Substitutions in an antibody Fv modelled against KhpA

The target was the RNA-binding protein KhpA, with this sequence: MLKDLVEYVAKSLVDVPEAVEVKEIEGEQTTVIELKVAKEDLGKVIGRQGRTARALRTILGAASTKAQKRAVLEILE

The starting Fv, numbered sequentially along VH and along VL, was: VH: DVQLKQSGSSLVQPSQSLSVTCTVSGFHFKLYAFHWVRQSPGKGLEWLGVIFFDGDTAYNAAFISRLSITKDNSKSQVFFKMNSLQARDTAIYYCARHWSISDFTTYSRYWGQGTSVTVSS VL: DIQVTQTPSSLSASLGGKVTITCKTSQDDSGAIAWYQHKPGKGPRLLIHYVTILRPGIPSRFSGSGSGRDYSFSISNLEPEDIATYYCLQYDFPATFGGGTKLEIK

Predicted complex (target, then binder):
């Protein structure tokens, strides 16, 4: 599940893994993954210059190809 | 709550420049992209451009020669400047923020109150 | 750049009725379509994104559909508060709004 992939990675990056929330919203052509983390952990999920967030979006895109659906990651406060 | 507060309405003479400041409340201003959109009587809503979280910008091709978007992360402010205004540029100008952090998507959830700009004849 | 043709430019409909607004893109879109409601004196309100996904708090009488170059937005059970101008937005970069549809309820 794409939700489980995002959740696993996010929990591995943050100081407060119990605050990680991941929601999966299914559209016809797009799956939206909403990620929330503790306020103090946002920097760890985003990384310097957004590199960590970009990498996570790339992995999610590659993983979603099997499902024949576009996946998008929305990181929320 | 997130609030985007824009500088007030202005009356501009033809060929002059417009400057609008968008001041943003809430956390993590520097991690978001900010868009500018205008609403004119003749064309409705038009997307004008964006400044991304890393400071890179992109502009609507029709405006690129006279439009500049910048920001100041320490003040949580986005600055919009457009040169060489003409009557057709009379519009309400909006700043807007995307829903998600560090995203290159160009739809917006949070909008400023709008800045009414009238270009005198 | 991607052109967006939104039709019709205006609509008049009865309370409790249904309306449908269409957007046509000049090339295939990847499903990056949003629908906004815009009322005077307020910023635009996001109703739908990614073609079909309703924002939290938006009534289910609003709906979206489509693929390729042809996208539709419908409002059923029209209510007085639905008087507004509606816009589609395609956001396969760079973003382009449709021309808008003014909805009046008689």
């Amino acid at each position: 599940m794409l939700k489980d992939l995002v959740e696993y990675v996010a929990k591995s990056l943050v100081d407060v893994p119990e605050a990680v929330e991941v929601k999966e919203i299914e559209g016809e052509q797009t799956t939206v993954i909403e990620l929330k983390v503790a306020k103090e952990d946002l920097g760890k999920v985003i990384g310097r210059q957004g590199r960590t967030a970009r990498a996570l979006r790339t992995i999610l895109g590659a993983a979603s190809t099997k499902a024949q659906k576009r996946a998008v990651l929305e990181i929320l406060e | 709550d997130v609030q985007l507060k824009q500088s007030g309405s202005s009356l501009v003479q033809p060929s002059q420049s417009l400057s609008v400041t968008c001041t943003v409340s809430g956390f993590h201003f520097k991690l978001y992209a900010f868009h500018w959109v205008r609403q004119s009587p003749g064309k409705g809503l038009e997307w004008l451009g964006v400044i991304f979280f890393d400071g890179d910008t992109a502009y609507n091709a029709a405006f690129i020669s006279r439009l500049s978007i910048t920001k100041d992360n320490s003040k949580s402010q986005v600055f919009f400047k457009m040169n060489s205004l003409q009557a057709r540029d009379t519009a309400i100008y909006y700043c807007a923020r995307h829903w998600s952090i560090s995203d290159f998507t160009t739809y917006s959830r949070y909008w400023g109150q709008g800045t009414s700009v009238t270009v005198s004849s | 750049d991607i052109q967006v043709t939104q039709t019709p430019s205006s609509l008049s409909a009865s309370l409790g009725g249904k309306v449908t607004i269409t957007c046509k893109t000049s090339q295939d879109d990847s499903g990056a379509i949003a629908w906004y409601q815009h009322k005077p004196g307020k910023g635009p309100r996001l109703l739908i994104h990614y073609v079909t996904i309703l924002r939290p708090g938006i009534p289910s009488r609003f709906s979206g559909s489509g693929s390729g170059r042809d996208y539709s937005f419908s409002i059923s059970n029209l209510e007085p508060e639905d008087i507004a101008t509606y816009y589609c937005l395609q956001y396969d970069f760079p973003a382009t709004f449709g021309g808008g549809t003014k909805l009046e309820i008689k």

All structures and binding changes described here were computational predictions, not experimental observations.

Step 1. Glycine in place of VH Asp103, in CDR-H3, was predicted to be strongly deleterious. The aspartate had lain against Arg57, on a target helix, and formed a salt bridge with it, whereas the variant could not be placed reliably on the target. Glycine offers no charge and loosens the backbone, and either effect could have mattered. The starting design remained the baseline.

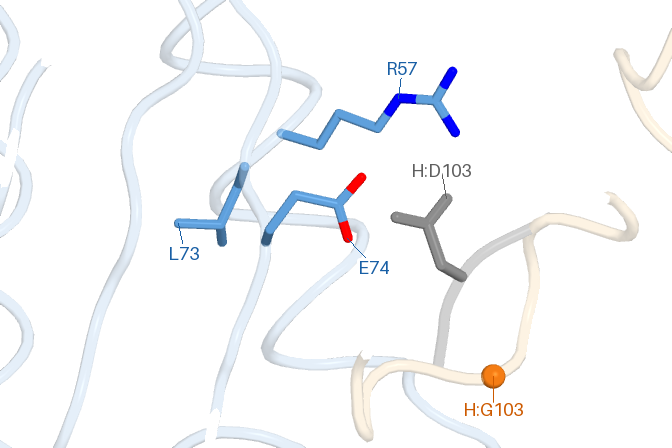
Glycine in place of VH Asp103 near target Arg57, Leu73 and Glu74, with the old side chain gray, the new residue orange and the target blue. Dashes in these pictures mark polar contacts in a single prediction; the discussion ignores those that don't recur across predictions.

Step 2. Serine in place of VH Phe53, isoleucine in place of VH Thr105 and lysine in place of VL Ile53 were together predicted to be severely deleterious. Phe53, in CDR-H2, had covered target Gln49 and Gly50, while Ile53, in CDR-L2, had rested on target Ile25 and Gly27. Thr105, in CDR-H3, had lacked a consistent contact. No trustworthy complex emerged, and the combination was dropped. Lost nonpolar packing was a plausible cause, but no single substitution could be blamed.

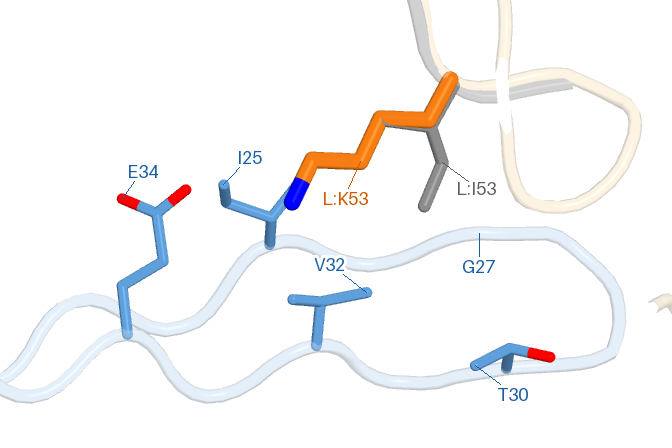
Lysine in place of VL Ile53, overlaid on the baseline pose near target Ile25, Gly27 and Val32.

Step 3. A variant with alanine in place of VH Phe27, leucine in place of VH Asp103 and aspartate in place of VL Gly31 was predicted to be highly deleterious. Its position on the target was uncertain. The substitutions removed a CDR-H1 ring from target Lys39, took away the charge paired with target Arg57, and added a side chain where CDR-L1 had grazed target Gln29, Thr30 and Arg70. Their effects could not be separated, and none was kept.

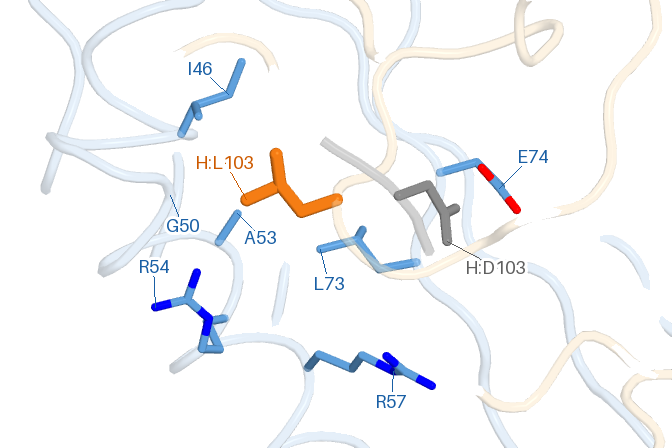
Leucine in place of VH Asp103, with target residues including Ile46, Arg54 and Arg57.

Step 4. On its own, glutamine in place of VH Phe27 was predicted to be strongly deleterious. The ring had packed against Lys39 of a target helix, and without it the model found no dependable binding arrangement. Phenylalanine may have suited lysine's long hydrocarbon stem or supported the shape of CDR-H1, jobs that a polar amide would do less well. Phe27 stayed.

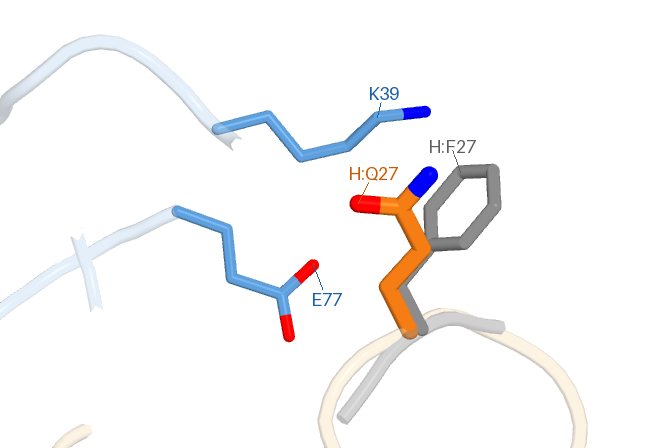
Glutamine in place of VH Phe27, overlaid on the baseline pose beside target Lys39 and Glu77.

Step 5. Glycine in place of VH Ser102, in CDR-H3, was predicted to be beneficial. Both residues hydrogen-bonded to target Arg57 through their backbone, so this contact did not explain the gain. Glycine can adopt backbone angles that other residues disfavor, which perhaps let the loop settle more comfortably. This variant became the baseline.

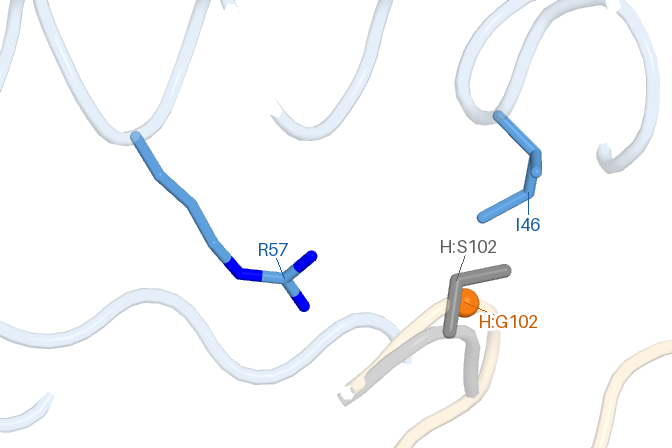
Glycine in place of VH Ser102, with target Ile46 and Arg57.

Step 6. The predicted effect of threonine in place of VH Phe53 was neutral. The smaller residue gave up the packing on Gln49 and Gly50 in a target loop. CDR-H3 contacts changed too: VH Gly102 and Asp103 lost their hold on target Arg57, salt bridge included, while VH Phe104 came to lie against it. That new packing may have offset the losses. The baseline retained Phe53.

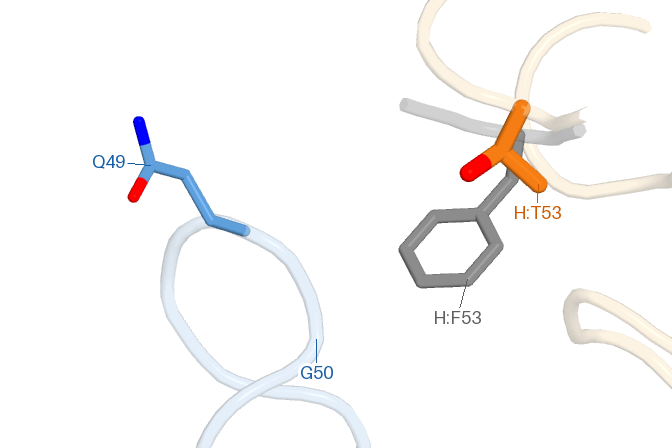
Threonine in place of VH Phe53, with target Gln49 and Gly50.

Step 7. Phenylalanine in place of VH His28, in CDR-H1, was predicted to be neutral. Histidine had packed against target Leu42 and Glu77, and phenylalanine did the same while also reaching target Lys39. Either flat ring apparently fitted, and the added contact brought no evident advantage. The substitution was not adopted.

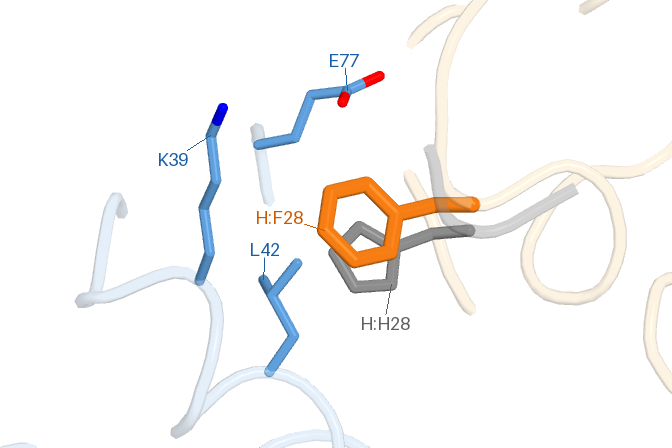
Phenylalanine in place of VH His28, with target Lys39, Leu42 and Glu77.

Step 8. A strongly deleterious effect was predicted for glycine in place of VH Ser100. This CDR-H3 serine had sat against Glu74 on a target strand and hydrogen-bonded to the backbone of target Ile75. The glycine variant yielded no credible complex. A small hydroxyl group can reach an exposed strand edge without crowding it, and its removal probably cost the loop an anchor. Ser100 was retained.

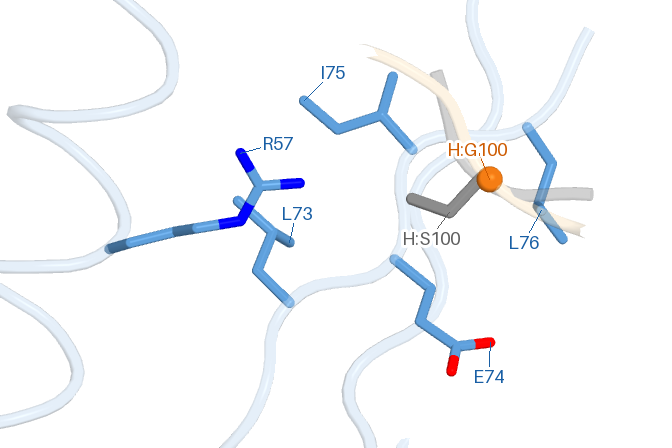
Glycine in place of VH Ser100, with target residues including Arg57, Glu74 and Ile75.

Step 9. Leucine in place of VH Ile101, in CDR-H3, was predicted to be beneficial. Isoleucine had packed against target Leu42, Ile46 and Ile75, with a backbone-to-backbone hydrogen bond to Ile75. Leucine kept that bond and traded the Ile46 contact for one with target Glu77. Its backbone and the neighboring VH Ser100 also regained hydrogen bonds to target Arg57 seen in the starting design. Branching farther from the backbone may have seated the loop better while still filling the hydrophobic patch. Leu101 joined Gly102 in the baseline.

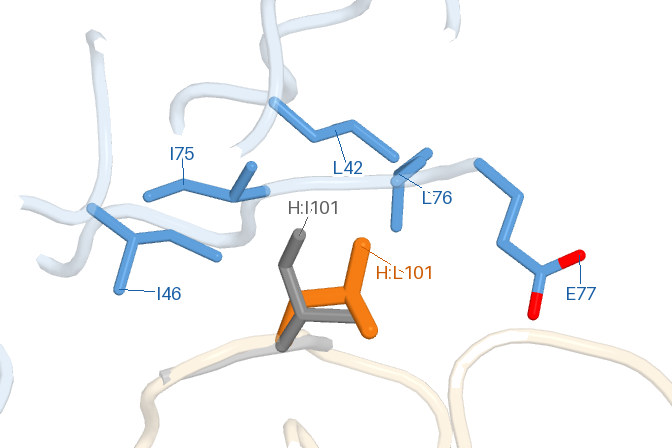
Leucine in place of VH Ile101, with target Leu42, Ile46, Ile75 and Glu77.

Step 10. Glycine in place of VH Asp103, now tried alongside Leu101 and Gly102, was again predicted to be strongly deleterious. The baseline aspartate still formed its salt bridge with target Arg57, and the variant could not be positioned with confidence. Since step 6 had lost that bridge without penalty, aspartate may also have helped by restraining the loop. It stayed.

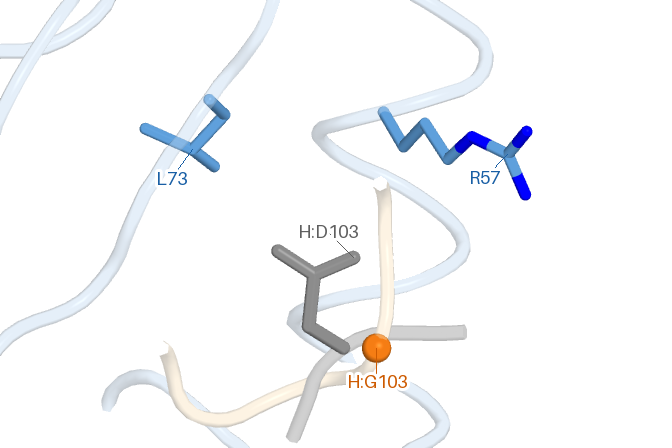
Glycine in place of VH Asp103, with target Arg57 and Leu73.

Step 11. Valine in place of VH Leu31, in CDR-H1, was predicted to be severely deleterious. Leucine had packed against Ile46 on a target helix, whereas valine only brushed Ile46 and Leu42. A new backbone hydrogen bond from VL Gly31 to target Arg70 did not compensate. Valine is also hydrophobic, so its shorter reach was the likely problem. The baseline kept Leu31.

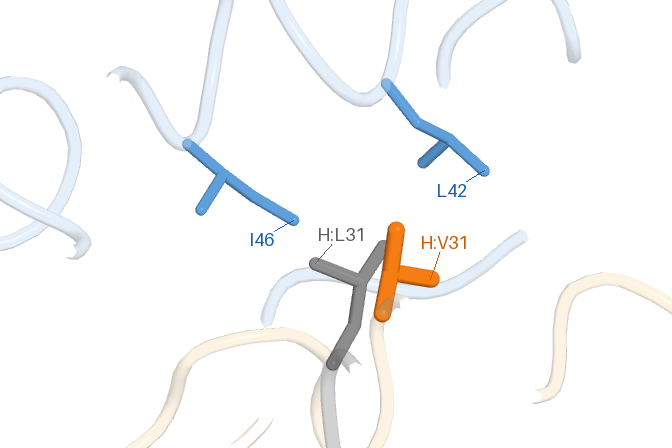
Valine in place of VH Leu31, with target Leu42 and Ile46.

Step 12. For tyrosine in place of VH Trp99, in CDR-H3, the prediction was deleterious. Tryptophan had both packed against and hydrogen-bonded to target Glu74. Tyrosine packed against Glu74 and target Leu76, and VL Ile53 gained contact with target Val32, but the hydrogen bond was absent. In this setting, the extra packing apparently did not repay that loss. The baseline was unchanged.

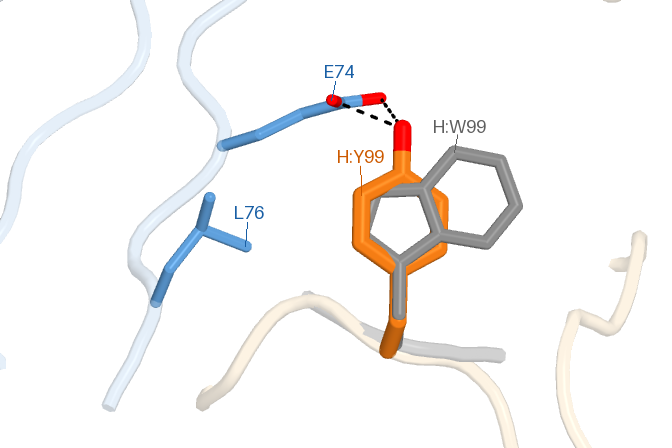
Tyrosine in place of VH Trp99, with target Glu74 and Leu76.

Step 13. Glycine in place of VH Phe104, in CDR-H3, was predicted to be highly deleterious. The ring had made only glancing contact with target Arg54, yet the variant had no reliable placement. So little contact could not account for the result. Another glycine close to Gly102 may have made the loop too flexible. The substitution was discarded.

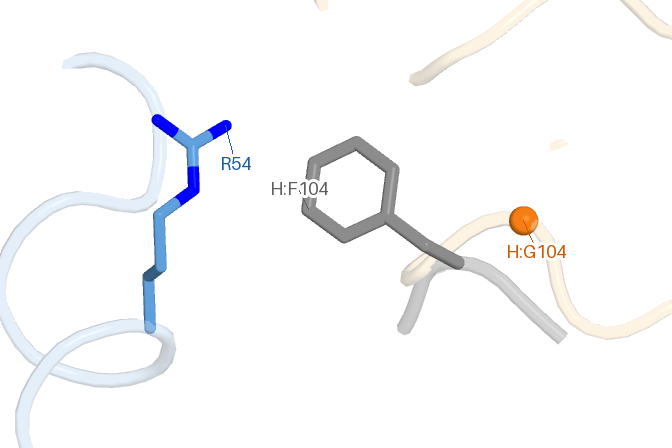
Glycine in place of VH Phe104, overlaid on the baseline pose near target Arg54.

Step 14. Aspartate in place of VL Gly31, this time alone, was predicted to be deleterious. Glycine had skimmed target Gln29, Thr30 and Arg70. Aspartate only skimmed Gln29 and Arg70, forming no salt bridge with the arginine. These faint contacts explained little, though CDR-L1 may have needed glycine's small size or backbone freedom. Gly31 remained.

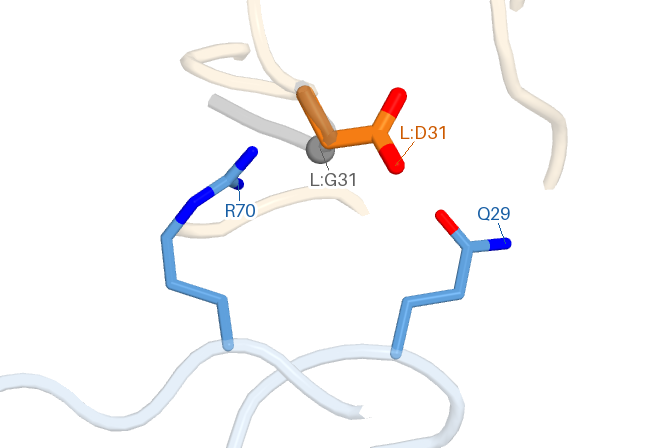
Aspartate in place of VL Gly31, with target Gln29 and Arg70.

Step 15. Threonine in place of VH Leu101 was predicted to be deleterious. It preserved the backbone pairing with target Ile75 and added a side-chain hydrogen bond to that residue's backbone, while VH Leu31 gained contact with target Leu42. However, position 101 no longer packed against target Leu42, Ile75 or Glu77, and both it and VH Ser100 lost their hydrogen bonds to target Arg57. A small polar residue seemed a poor match for this hydrophobic patch, and Leu101 was kept.

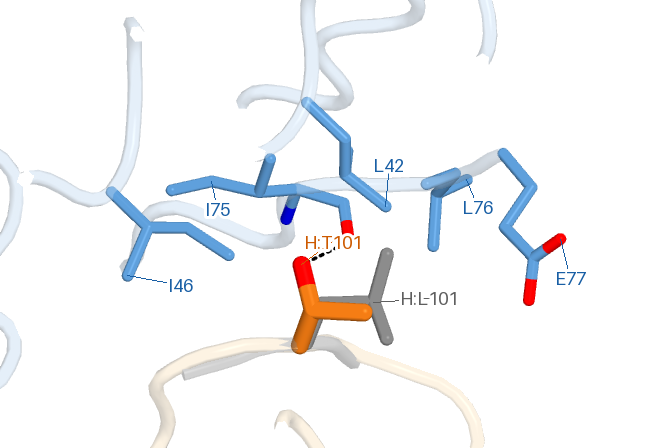
Threonine in place of VH Leu101, with target Leu42, Ile46, Ile75 and Glu77.

Step 16. Tyrosine in place of VH Trp99, glutamine in place of VH Phe104 and aspartate in place of VL Ser30 were jointly predicted to be beneficial. Unlike in step 12, Tyr99 preserved the hydrogen bond to target Glu74 while packing against Glu74 and target Leu76. Gln104 lost the faint touch on target Arg54 and made no persistent contact. Asp30, in CDR-L1, gave up serine's hydrogen bond to target Arg70 and merely grazed Arg70 and target Gln29. Tyrosine alone had been deleterious, so the gain seemed to depend on one or both companions, whose effects were not isolated. All were carried forward.

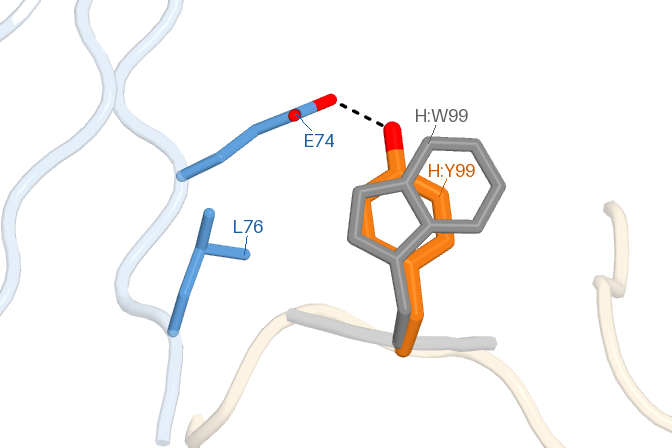
Tyrosine in place of VH Trp99 in the combined variant, with target Glu74 and Leu76.

The best design overall came from step 16 and carried VH Tyr99, Leu101, Gly102 and Gln104 with VL Asp30. It was predicted to bind far better than the starting Fv, with moderate confidence in the modelled interface.

Its sequence was: VH: DVQLKQSGSSLVQPSQSLSVTCTVSGFHFKLYAFHWVRQSPGKGLEWLGVIFFDGDTAYNAAFISRLSITKDNSKSQVFFKMNSLQARDTAIYYCARHYSLGDQTTYSRYWGQGTSVTVSS VL: DIQVTQTPSSLSASLGGKVTITCKTSQDDDGAIAWYQHKPGKGPRLLIHYVTILRPGIPSRFSGSGSGRDYSFSISNLEPEDIATYYCLQYDFPATFGGGTKLEIK

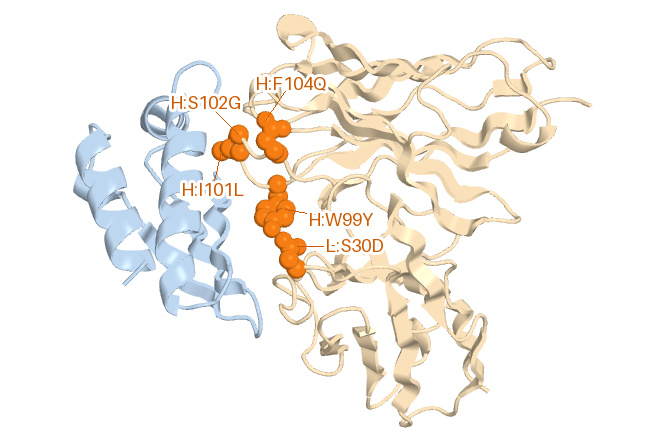
The whole final complex, with the target pale blue, the binder pale orange and side chains that differ from the start as orange spheres.

The predictions favored a CDR-H3 fitted between the target's Glu74–Leu76 strand and Arg57. That meant an aromatic residue at VH 99 able to hydrogen-bond to Glu74, serine at VH 100, leucine at VH 101 against Leu42 and Ile75, glycine at VH 102, and aspartate at VH 103 facing Arg57. In CDR-H1, they favored leucine at VH 31 to reach target Ile46 and phenylalanine at VH 27, although the latter was not among the final contacts. Either ring tried at VH 28 served, and Phe53 appeared replaceable.

The remaining contacts were never varied singly. VH Tyr32 hydrogen-bonded to target Glu77, VL Tyr50, Thr52 and Ile53 covered the target's strand and loop surface around Ile25, Glu28 and Val32, and the backbone of VL framework Gly66 bonded to target Gln29.

The predictions argued against glycine at VH 100, 103 or 104, glutamine at VH 27, aspartate at VL 31, and shorter side chains at VH 31 or 101, where the target's hydrophobic patch appeared to need the reach of a leucine.